The target is L-lactate dehydrogenase from Enterococcus.

Target sequence: MKSSKSKVAIVGSGLVGSSTAFSLITQGVCDEVLMIDINEEKAAGEVRDLRNSIQYLDRNVHVKTATYADCHDVDILVITAGAPPKPGQSRLDTLDMTANIAKSIVEPVMASGFDGIFIVVSNPVDIMAYLVYKLSGLPKNQVIGSGSSVDTARLTNFIADLVDVDPRSVYAYAMGEHGDSLMVPWIDWIIIG

Starting minibinder sequence: GRIIFRFRDFFGDFFEFFRRFIRRLRRSRNPEDLKEILREMAREFEEIYEELEEKDGDDDETEEAMEMLQALFIAFIIAAIVLLRRKRKKKKR

Predicted starting complex, target first:
Amino acid sequence: MKSSKSKVAIVGSGLVGSSTAFSLITQGVCDEVLMIDINEEKAAGEVRDLRNSIQYLDRNVHVKTATYADCHDVDILVITAGAPPKPGQSRLDTLDMTANIAKSIVEPVMASGFDGIFIVVSNPVDIMAYLVYKLSGLPKNQVIGSGSSVDTARLTNFIADLVDVDPRSVYAYAMGEHGDSLMVPWIDWIIIG
Amino acid sequence: GRIIFRFRDFFGDFFEFFRRFIRRLRRSRNPEDLKEILREMAREFEEIYEELEEKDGDDDETEEAMEMLQALFIAFIIAAIVLLRRKRKKKKR
């Protein structure tokens, strides 16, 4: 990260993506949030809604639409787009759709010169995170799967286990293999090194 | 503009807890402080998940709440990354 500004890009302007953006801007966590969606009108609508929200919160966060080419200086890119299984689809059909979506995002993002951190939220998250890791060529500690975060028990255990070091407890973000026993191995990597 | 109202519908005072958590992250001075902050956040997430499970999660409102909770978790991870990297940069300078 060469800039003093922190930039976060969110791919997908559905509920998860928009709510993530809302949480970031209302808390002033970063300096800029980029909303990227294949449906540009949808992303523009969400950006307008988000901008209207922050005018009452006295936050200095810039929110805008963007393309994959704009990601070269993004610190964190969140992938919320995915292909949930449909009735009647084989496992091979689901894998093919997931691979196509991953490729359609990762290839142009990497072509921009992105060298930040992927956070993968899309279902099936384990498959998507693995594909993002392989397609990007980035080190494992720059690709984080959020786990099965719709699974309340798994999310709670993941956070609690990070606090209380148990080697069997780090599987909730296991697509990024981290060599650290701290609560979020990726966070410890940032602190140490 | 409806996201702020949906957050209040599902999470009540959790949004204020998240705000206080961000302030504590900004002020944390060492790994022990960070561990304590993350542990408290994990307890709050667990409580919310338990409440959502008690609501018998078949309807669109429960699914929506789970997605928004996921978004809060993602925002929490991003906040930790960004704020801790800013502290590292200040320490080096």
């Amino acid at each position: 990260m060469k800039s003093s500004k922190s930039k976060v890009a969110i791919v997908g302007s559905g509920l998860v993506g928009s709510s993530t953006a809302f949480s970031l801007i209302t808390q002033g966590v970063c300096d800029e949030v980029l909303m990227i969606d294949i449906n540009e009108e949808k992303a523009a609508g969400e950006v307008r809604d988000l901008r209207n929200s922050i005018q009452y919160l006295d936050r200095n966060v810039h929110v805008k639409t963007a393309t994959y080419a704009d990601c070269h200086d993004v610190d964190i890119l969140v992938i919320t787009a995915g292909a949930p299984p449909k009735p009647g689809q084989s496992r091979l059909d689901t894998l093919d759709m997931t691979a196509n979506i991953a490729k359609s995002i990762v290839e142009p993002v990497m072509a921009s010169g992105f060298d930040g951190i992927f956070i993968v939220v899309s279902n099936p998250v384990d498959i998507m995170a693995y594909l993002v890791y392989k397609l990007s060529g980035l080190p494992k500690n720059q690709v984080i799967g959020s786990g099965s975060s719709v699974d309340t028990a798994r999310l709670t255990n993941f956070i609690a286990d990070l606090v209380d070091v148990d080697p069997r407890s780090v599987y909730a973000y296991a697509m990024g293999e981290h060599g650290d026993s701290l609560m979020v191995p990726w966070i410890d990597w940032i602190i140490i090194g | 503009g409806r996201i702020i109202f949906r957050f209040r519908d599902f999470f009540g005072d959790f949004f204020e807890f998240f705000r206080r958590f961000i302030r504590r992250l900004r002020r944390s001075r060492n790994p022990e402080d960070l561990k304590e902050i993350l542990r408290e956040m994990a307890r709050e997430f667990e409580e919310i998940y338990e409440e959502l499970e008690e609501k018998d999660g078949d309807d669109d409102e429960t699914e929506e709440a789970m997605e928004m909770l996921q978004a809060l978790f993602i925002a929490f991870i991003i906040a930790a990354i960004v704020l801790l990297r800013r502290k590292r940069k200040k320490k080096k300078r």

All structures and binding changes described here are computational predictions, not laboratory measurements.

The first trial pairs Ile74→Val with Val82→Phe, and together they are predicted to be binding-neutral. Both sit on the binder's fourth helix. The shorter valine keeps target Val78 but loses Thr20 and Val121, while the phenylalanine extends beyond target Ser6 to Val8, Cys30, Asp75 and Ile76. Binder Arg86 loses its polar links to target Ser6 and Asp31, so gains and losses may cancel. The starting design remains the incumbent, the design on which the next trial builds.

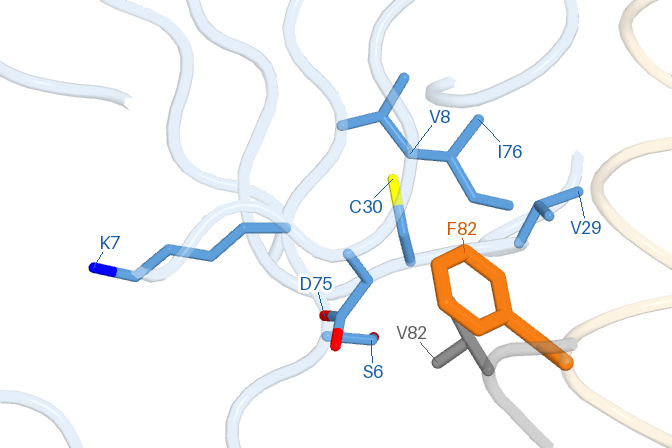
Val82→Phe among target residues including Ser6, Val8 and Ile76, with the old side chain gray, the new one orange and the target's residues blue. Throughout, dashed lines are the polar contacts of just the one model drawn; a bond that most other predictions lack is treated as absent in the text.

For Phe18→Asn with Arg19→Glu, the predicted effect on target binding is favorable. On the binder's second helix, Arg19 lies against target Gln27 and near the like-charged Arg59. Glutamate turns that likely repulsion into a salt bridge. The pose shifts, binder residue 18 moves from target Gln27 to Thr26, and binder Phe14 settles against target Phe22 and Thr26. Charge reversal is a plausible explanation, though neither mutation is tested alone. Both are carried forward.

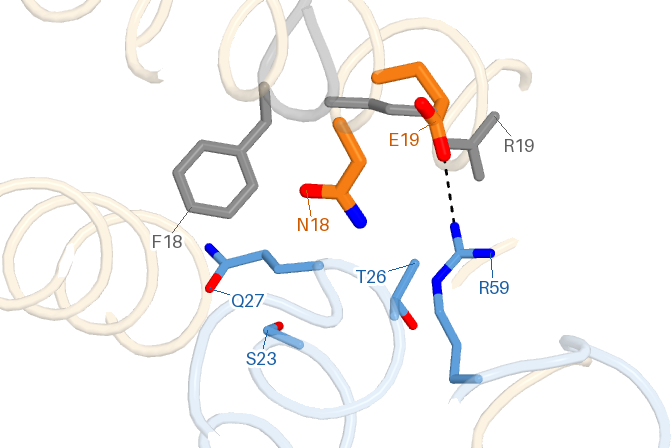
Phe18→Asn and Arg19→Glu beside target Ser23, Thr26, Gln27 and Arg59.

The binder bearing Arg2→His and Leu84→Ile is predicted to perform like the incumbent. Position 2, on the first helix, has no lasting contact with either side chain. At position 84, one aliphatic residue replaces another against target Val163, leaving the chemistry much the same. Neither mutation is kept.

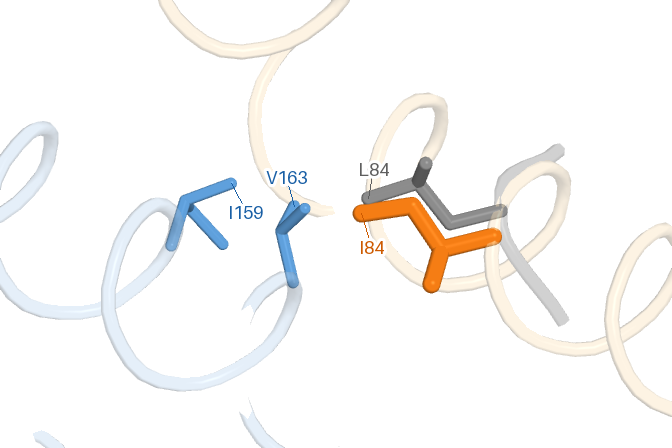
Leu84→Ile near target Ile159 and Val163.

Predicted affinity after Ile4→Met and Arg85→Lys stands level with that of the incumbent, which stays. Methionine, hydrophobic like isoleucine, preserves the first helix's contact with target Phe22. Binder Arg85 sits near the positive charge of target Lys2, whereas its replacement only grazes target Ile117. Binder Phe7 leaves target Ser19 and Phe22 at no evident cost.

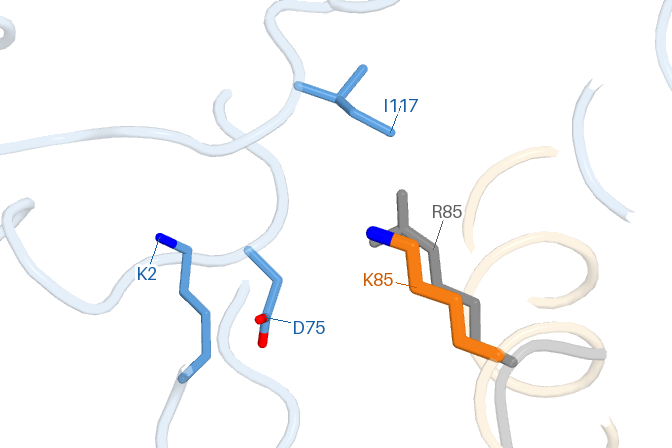
Arg85→Lys with target Lys2, Asp75 and Ile117.

Pro31→Leu with Glu64→Asp seems to leave modelled affinity intact. The pose shifts, and position 31 on the third helix trades target Val163 and Asp164 for Ile191. The shorter acid at position 64 still reaches target Leu15. This looks like an exchange of comparable contacts, and the incumbent is unchanged.

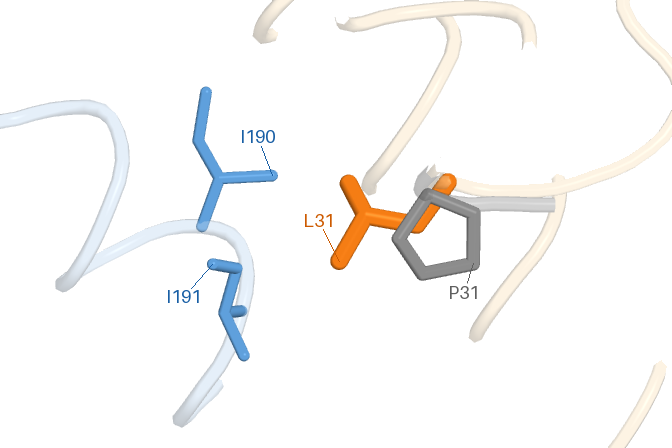
Pro31→Leu near target Ile190 and Ile191, with the old binder overlaid on the new pose.

Taken together, Ile4→Ser and Phe7→Ile are predicted to disfavor binding and are discarded. Both original side chains rest on target Phe22, with binder Phe7 also meeting target Ser19, and neither replacement holds a contact. Binder Ile3 also loses target Ser18 and Phe22. The first helix probably needs hydrophobic bulk against that aromatic ring, which methionine can supply at position 4 but a small, polar serine cannot.

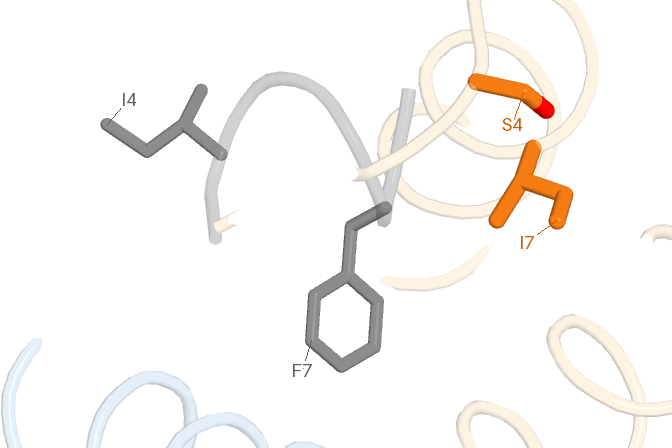
Ile4→Ser and Phe7→Ile, with the old binder overlaid on the new pose and no target residue near enough to draw.

For Ile4→Arg with Ala75→Val, the computed effect on binding is unfavorable. Arginine, like serine, gives up target Phe22. On the fourth helix, valine keeps alanine's contacts with target Ser23 and Leu24 and adds Thr20, but loses a backbone hydrogen bond to Gln27. Either the missing hydrophobic contact or the extra bulk at position 75 could be responsible. The incumbent stays.

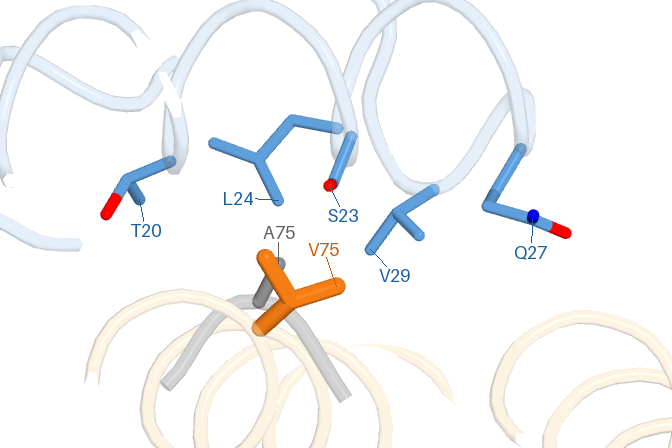
Ala75→Val among target Thr20, Ser23, Leu24, Gln27 and Val29.

The binder carrying Ala42→Asp and Tyr49→Leu is expected to bind much like the incumbent. On the third helix, position 42 exchanges target Thr152 for Thr156 without finding a partner for its new charge. Position 49 has no persistent contact before or after. Neither mutation is adopted.

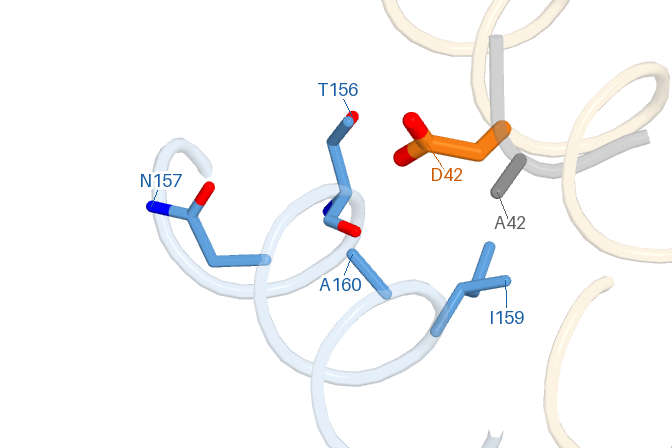
Ala42→Asp near target Thr156, Asn157, Ile159 and Ala160, with the old binder overlaid on the new pose.

After Lys35→Trp and Tyr49→Met, computed affinity is level with the incumbent's. Lys35, on the binder's third helix, touches target Ala160 and forms a salt bridge with Asp164. Tryptophan gives up both and merely brushes target Thr156 and Tyr173, while binder position 49 remains disengaged. The salt bridge therefore seems dispensable, but the pair is not retained.

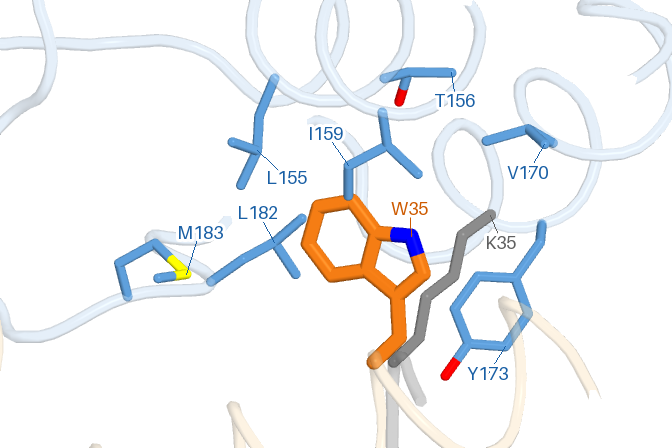
Lys35→Trp with target residues including Thr156 and Tyr173, with the old binder overlaid on the new pose.

Arg39→Leu with Arg86→Tyr appears to leave predicted affinity intact. Position 39 loses only a glancing contact with target Thr156. Binder Arg86 hydrogen-bonds to target Ser6 and the Val29 backbone and pairs with Asp31, and tyrosine replaces none of this. The contacts do not explain why that loss is tolerated. The incumbent keeps both arginines.

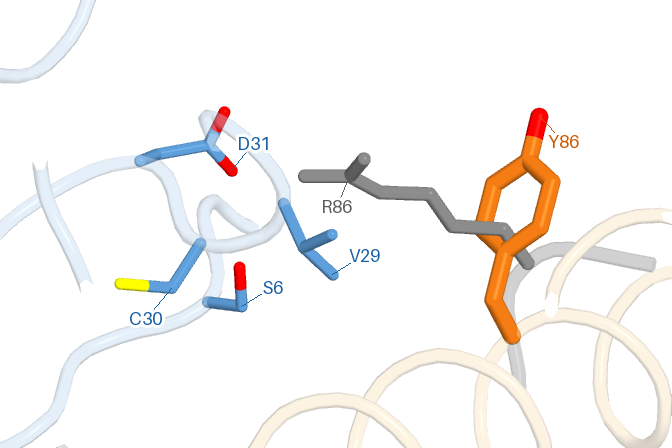
Arg86→Tyr beside target Ser6, Val29, Cys30 and Asp31.

As a pair, Tyr49→Phe and Leu84→Val appear binding-neutral in the prediction and are set aside. Phenylalanine just reaches target Ser149, where tyrosine has no stable contact. Valine still meets target Val163, as leucine and isoleucine do, suggesting that this hydrophobic spot accepts several aliphatic shapes.

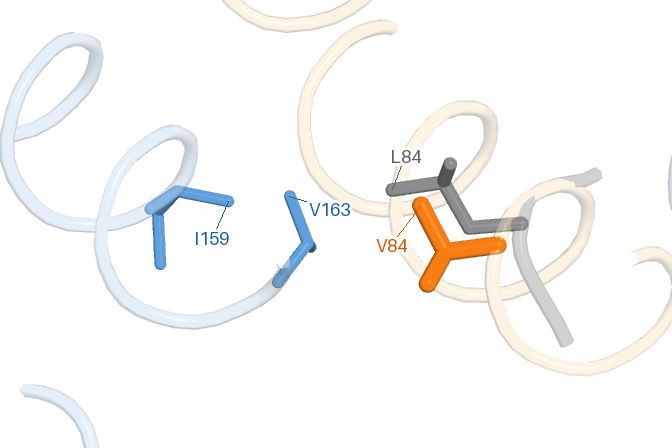
Leu84→Val near target Ile159 and Val163.

For Phe14→Tyr with Phe76→Leu, the prediction is no appreciable effect on binding. Tyrosine preserves the ring's contacts with target Phe22, Ser23 and Thr26 and adds a hydrogen bond to Ser23. Position 76 skims target Gln27 either way. A new hydrogen bond may only repay the cost of taking its partners out of water. The incumbent stands.

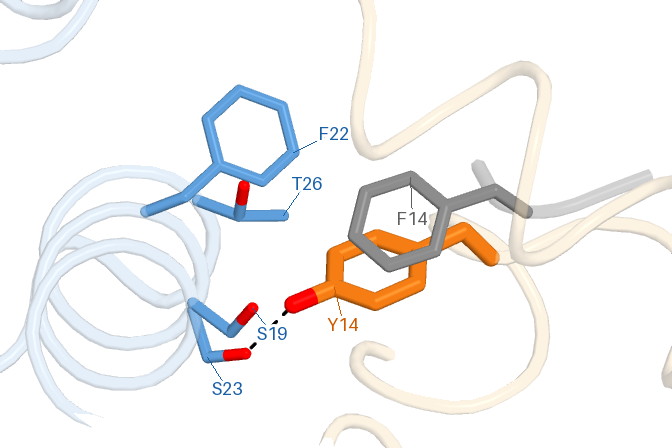
Phe14→Tyr against target Ser19, Phe22, Ser23 and Thr26.

The binder bearing Lys35→Leu and Ala71→Gly is predicted to outperform the incumbent. Leucine gives up the salt bridge to target Asp164 but lies against Ala160 and Val163, a nonpolar patch that tryptophan does not engage. On the fourth helix, glycine replaces alanine's contacts with target Ser19 and Thr20 with a backbone hydrogen bond to Thr20, perhaps because losing the methyl allows a closer approach. Binder Asn18 also gains a hydrogen bond to target Ser23. The mutations' contributions cannot be separated, and both enter the new incumbent.

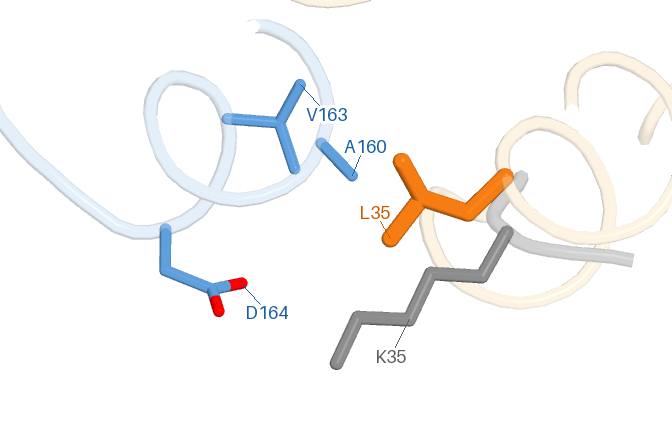
Lys35→Leu beside target Ala160, Val163 and Asp164.

Modelled affinity after Ala75→Thr and Ile78→Val stands below that of the incumbent, so both are dropped. Threonine hydrogen-bonds to target Ser23 and the Thr20 backbone but, like valine at this position, loses the backbone bond to Gln27. Shortening binder residue 78 keeps target Leu24 and Ile76 but gives up Val8, and the pose shifts. A branched side chain may fit poorly at position 75, although thinner hydrophobic contact at 78 could also account for the result.

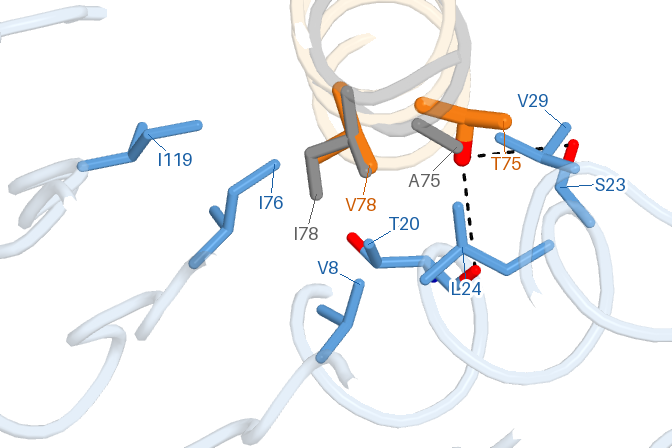
Ala75→Thr and Ile78→Val among target residues including Val8, Thr20, Ser23, Leu24 and Ile76.

Ile74→Val with Arg88→Leu seems to preserve computed affinity. Valine keeps target Val78 and trades Ile119 and Val121 for Thr20, again suggesting that position 74 tolerates a smaller hydrophobic residue. Near the end of the same helix, position 88 moves from target Asp164 to Val163, a suitable neighbor for leucine. The incumbent is retained.

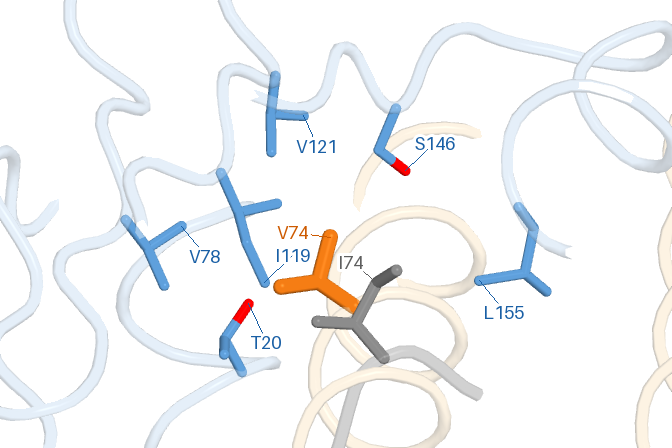
Ile74→Val among target residues including Thr20, Val78, Ile119 and Val121.

Taken together, Leu38→Val and Ala42→Glu are predicted to be binding-neutral. Valine keeps target Thr156 and adds Ile159. Where alanine hardly reaches target Thr156, glutamate hydrogen-bonds to it, to Thr152 and to the Ala153 backbone. However, binder Asn18 and Arg26 lose hydrogen bonds to target Ser23 and Gln27, respectively, so gains on the third helix may be offset on the second. Neither mutation is kept.

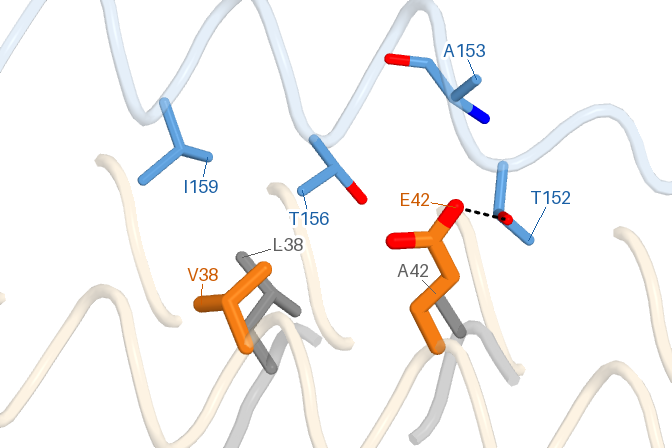
Leu38→Val and Ala42→Glu beside target Thr152, Ala153, Thr156 and Ile159.

For Asn18→Leu with Arg88→Lys, the predicted effect on binding is unfavorable. Leucine cannot make asparagine's side-chain hydrogen bond, and it leaves target Ser23 and Thr26 for Gln27, the partner of the original phenylalanine. The salt bridge from binder Glu19 to target Arg59 also disappears. Lysine trades contact with target Asp164 for a hydrogen bond to the Leu162 backbone. Disrupted polar contacts on the second helix are a plausible cause, though the lysine may contribute. Both mutations are discarded.

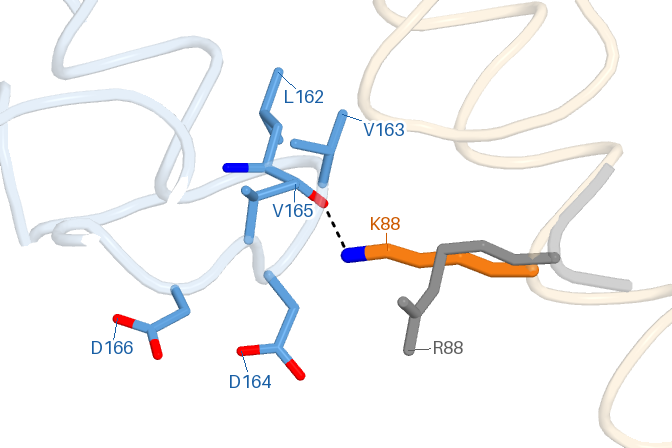
Arg88→Lys near target residues including Leu162, Val163 and Asp164.

The best design overall carries Phe18→Asn, Arg19→Glu, Lys35→Leu and Ala71→Gly. It is predicted to bind far better than the starting design, and its interface is modelled with confidence.

Final sequence: GRIIFRFRDFFGDFFEFNERFIRRLRRSRNPEDLLEILREMAREFEEIYEELEEKDGDDDETEEAMEMLQGLFIAFIIAAIVLLRRKRKKKKR

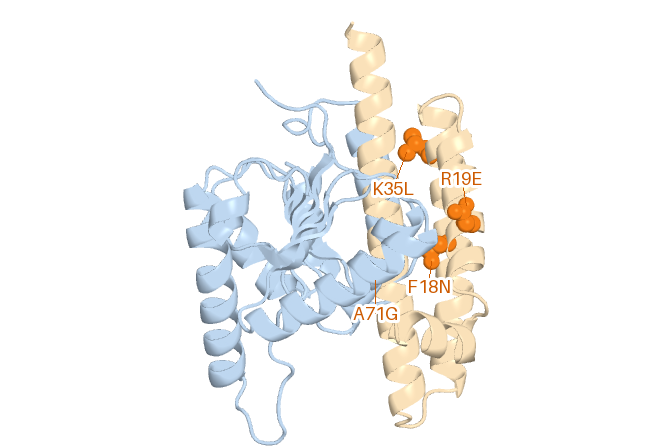
The final complex, with the target pale blue, the binder pale orange and the side chains that differ from the start as orange spheres.

Against this target, the predictions favor a binder whose fourth helix carries much of the interface. Aliphatic side chains at positions 74 and 78 cover the hydrophobic surface around target Val8, Leu24, Ile76 and Val78, while small residues, glycine at 71 and alanine at 75, sit against the target helix around Thr20. On the second helix, they favor an aromatic ring at 14 against target Phe22, asparagine at 18 beside target Ser23, and an acid at 19 facing target Arg59. Leucine at 35 and an aliphatic residue at 84 suit the patch around target Val163.

The predictions argue against a positive charge at binder position 19, a large hydrophobic residue at 18, a polar or charged residue at 4, and branching at 75, whether or not 78 is also shortened. Each of these lessons is inferred from paired mutations. Extra hydrogen bonds from positions 14 and 42, or extra bulk at 82, bring no predicted gain in the pairs tried, so a new contact is best weighed against what the rest of the binder gives up.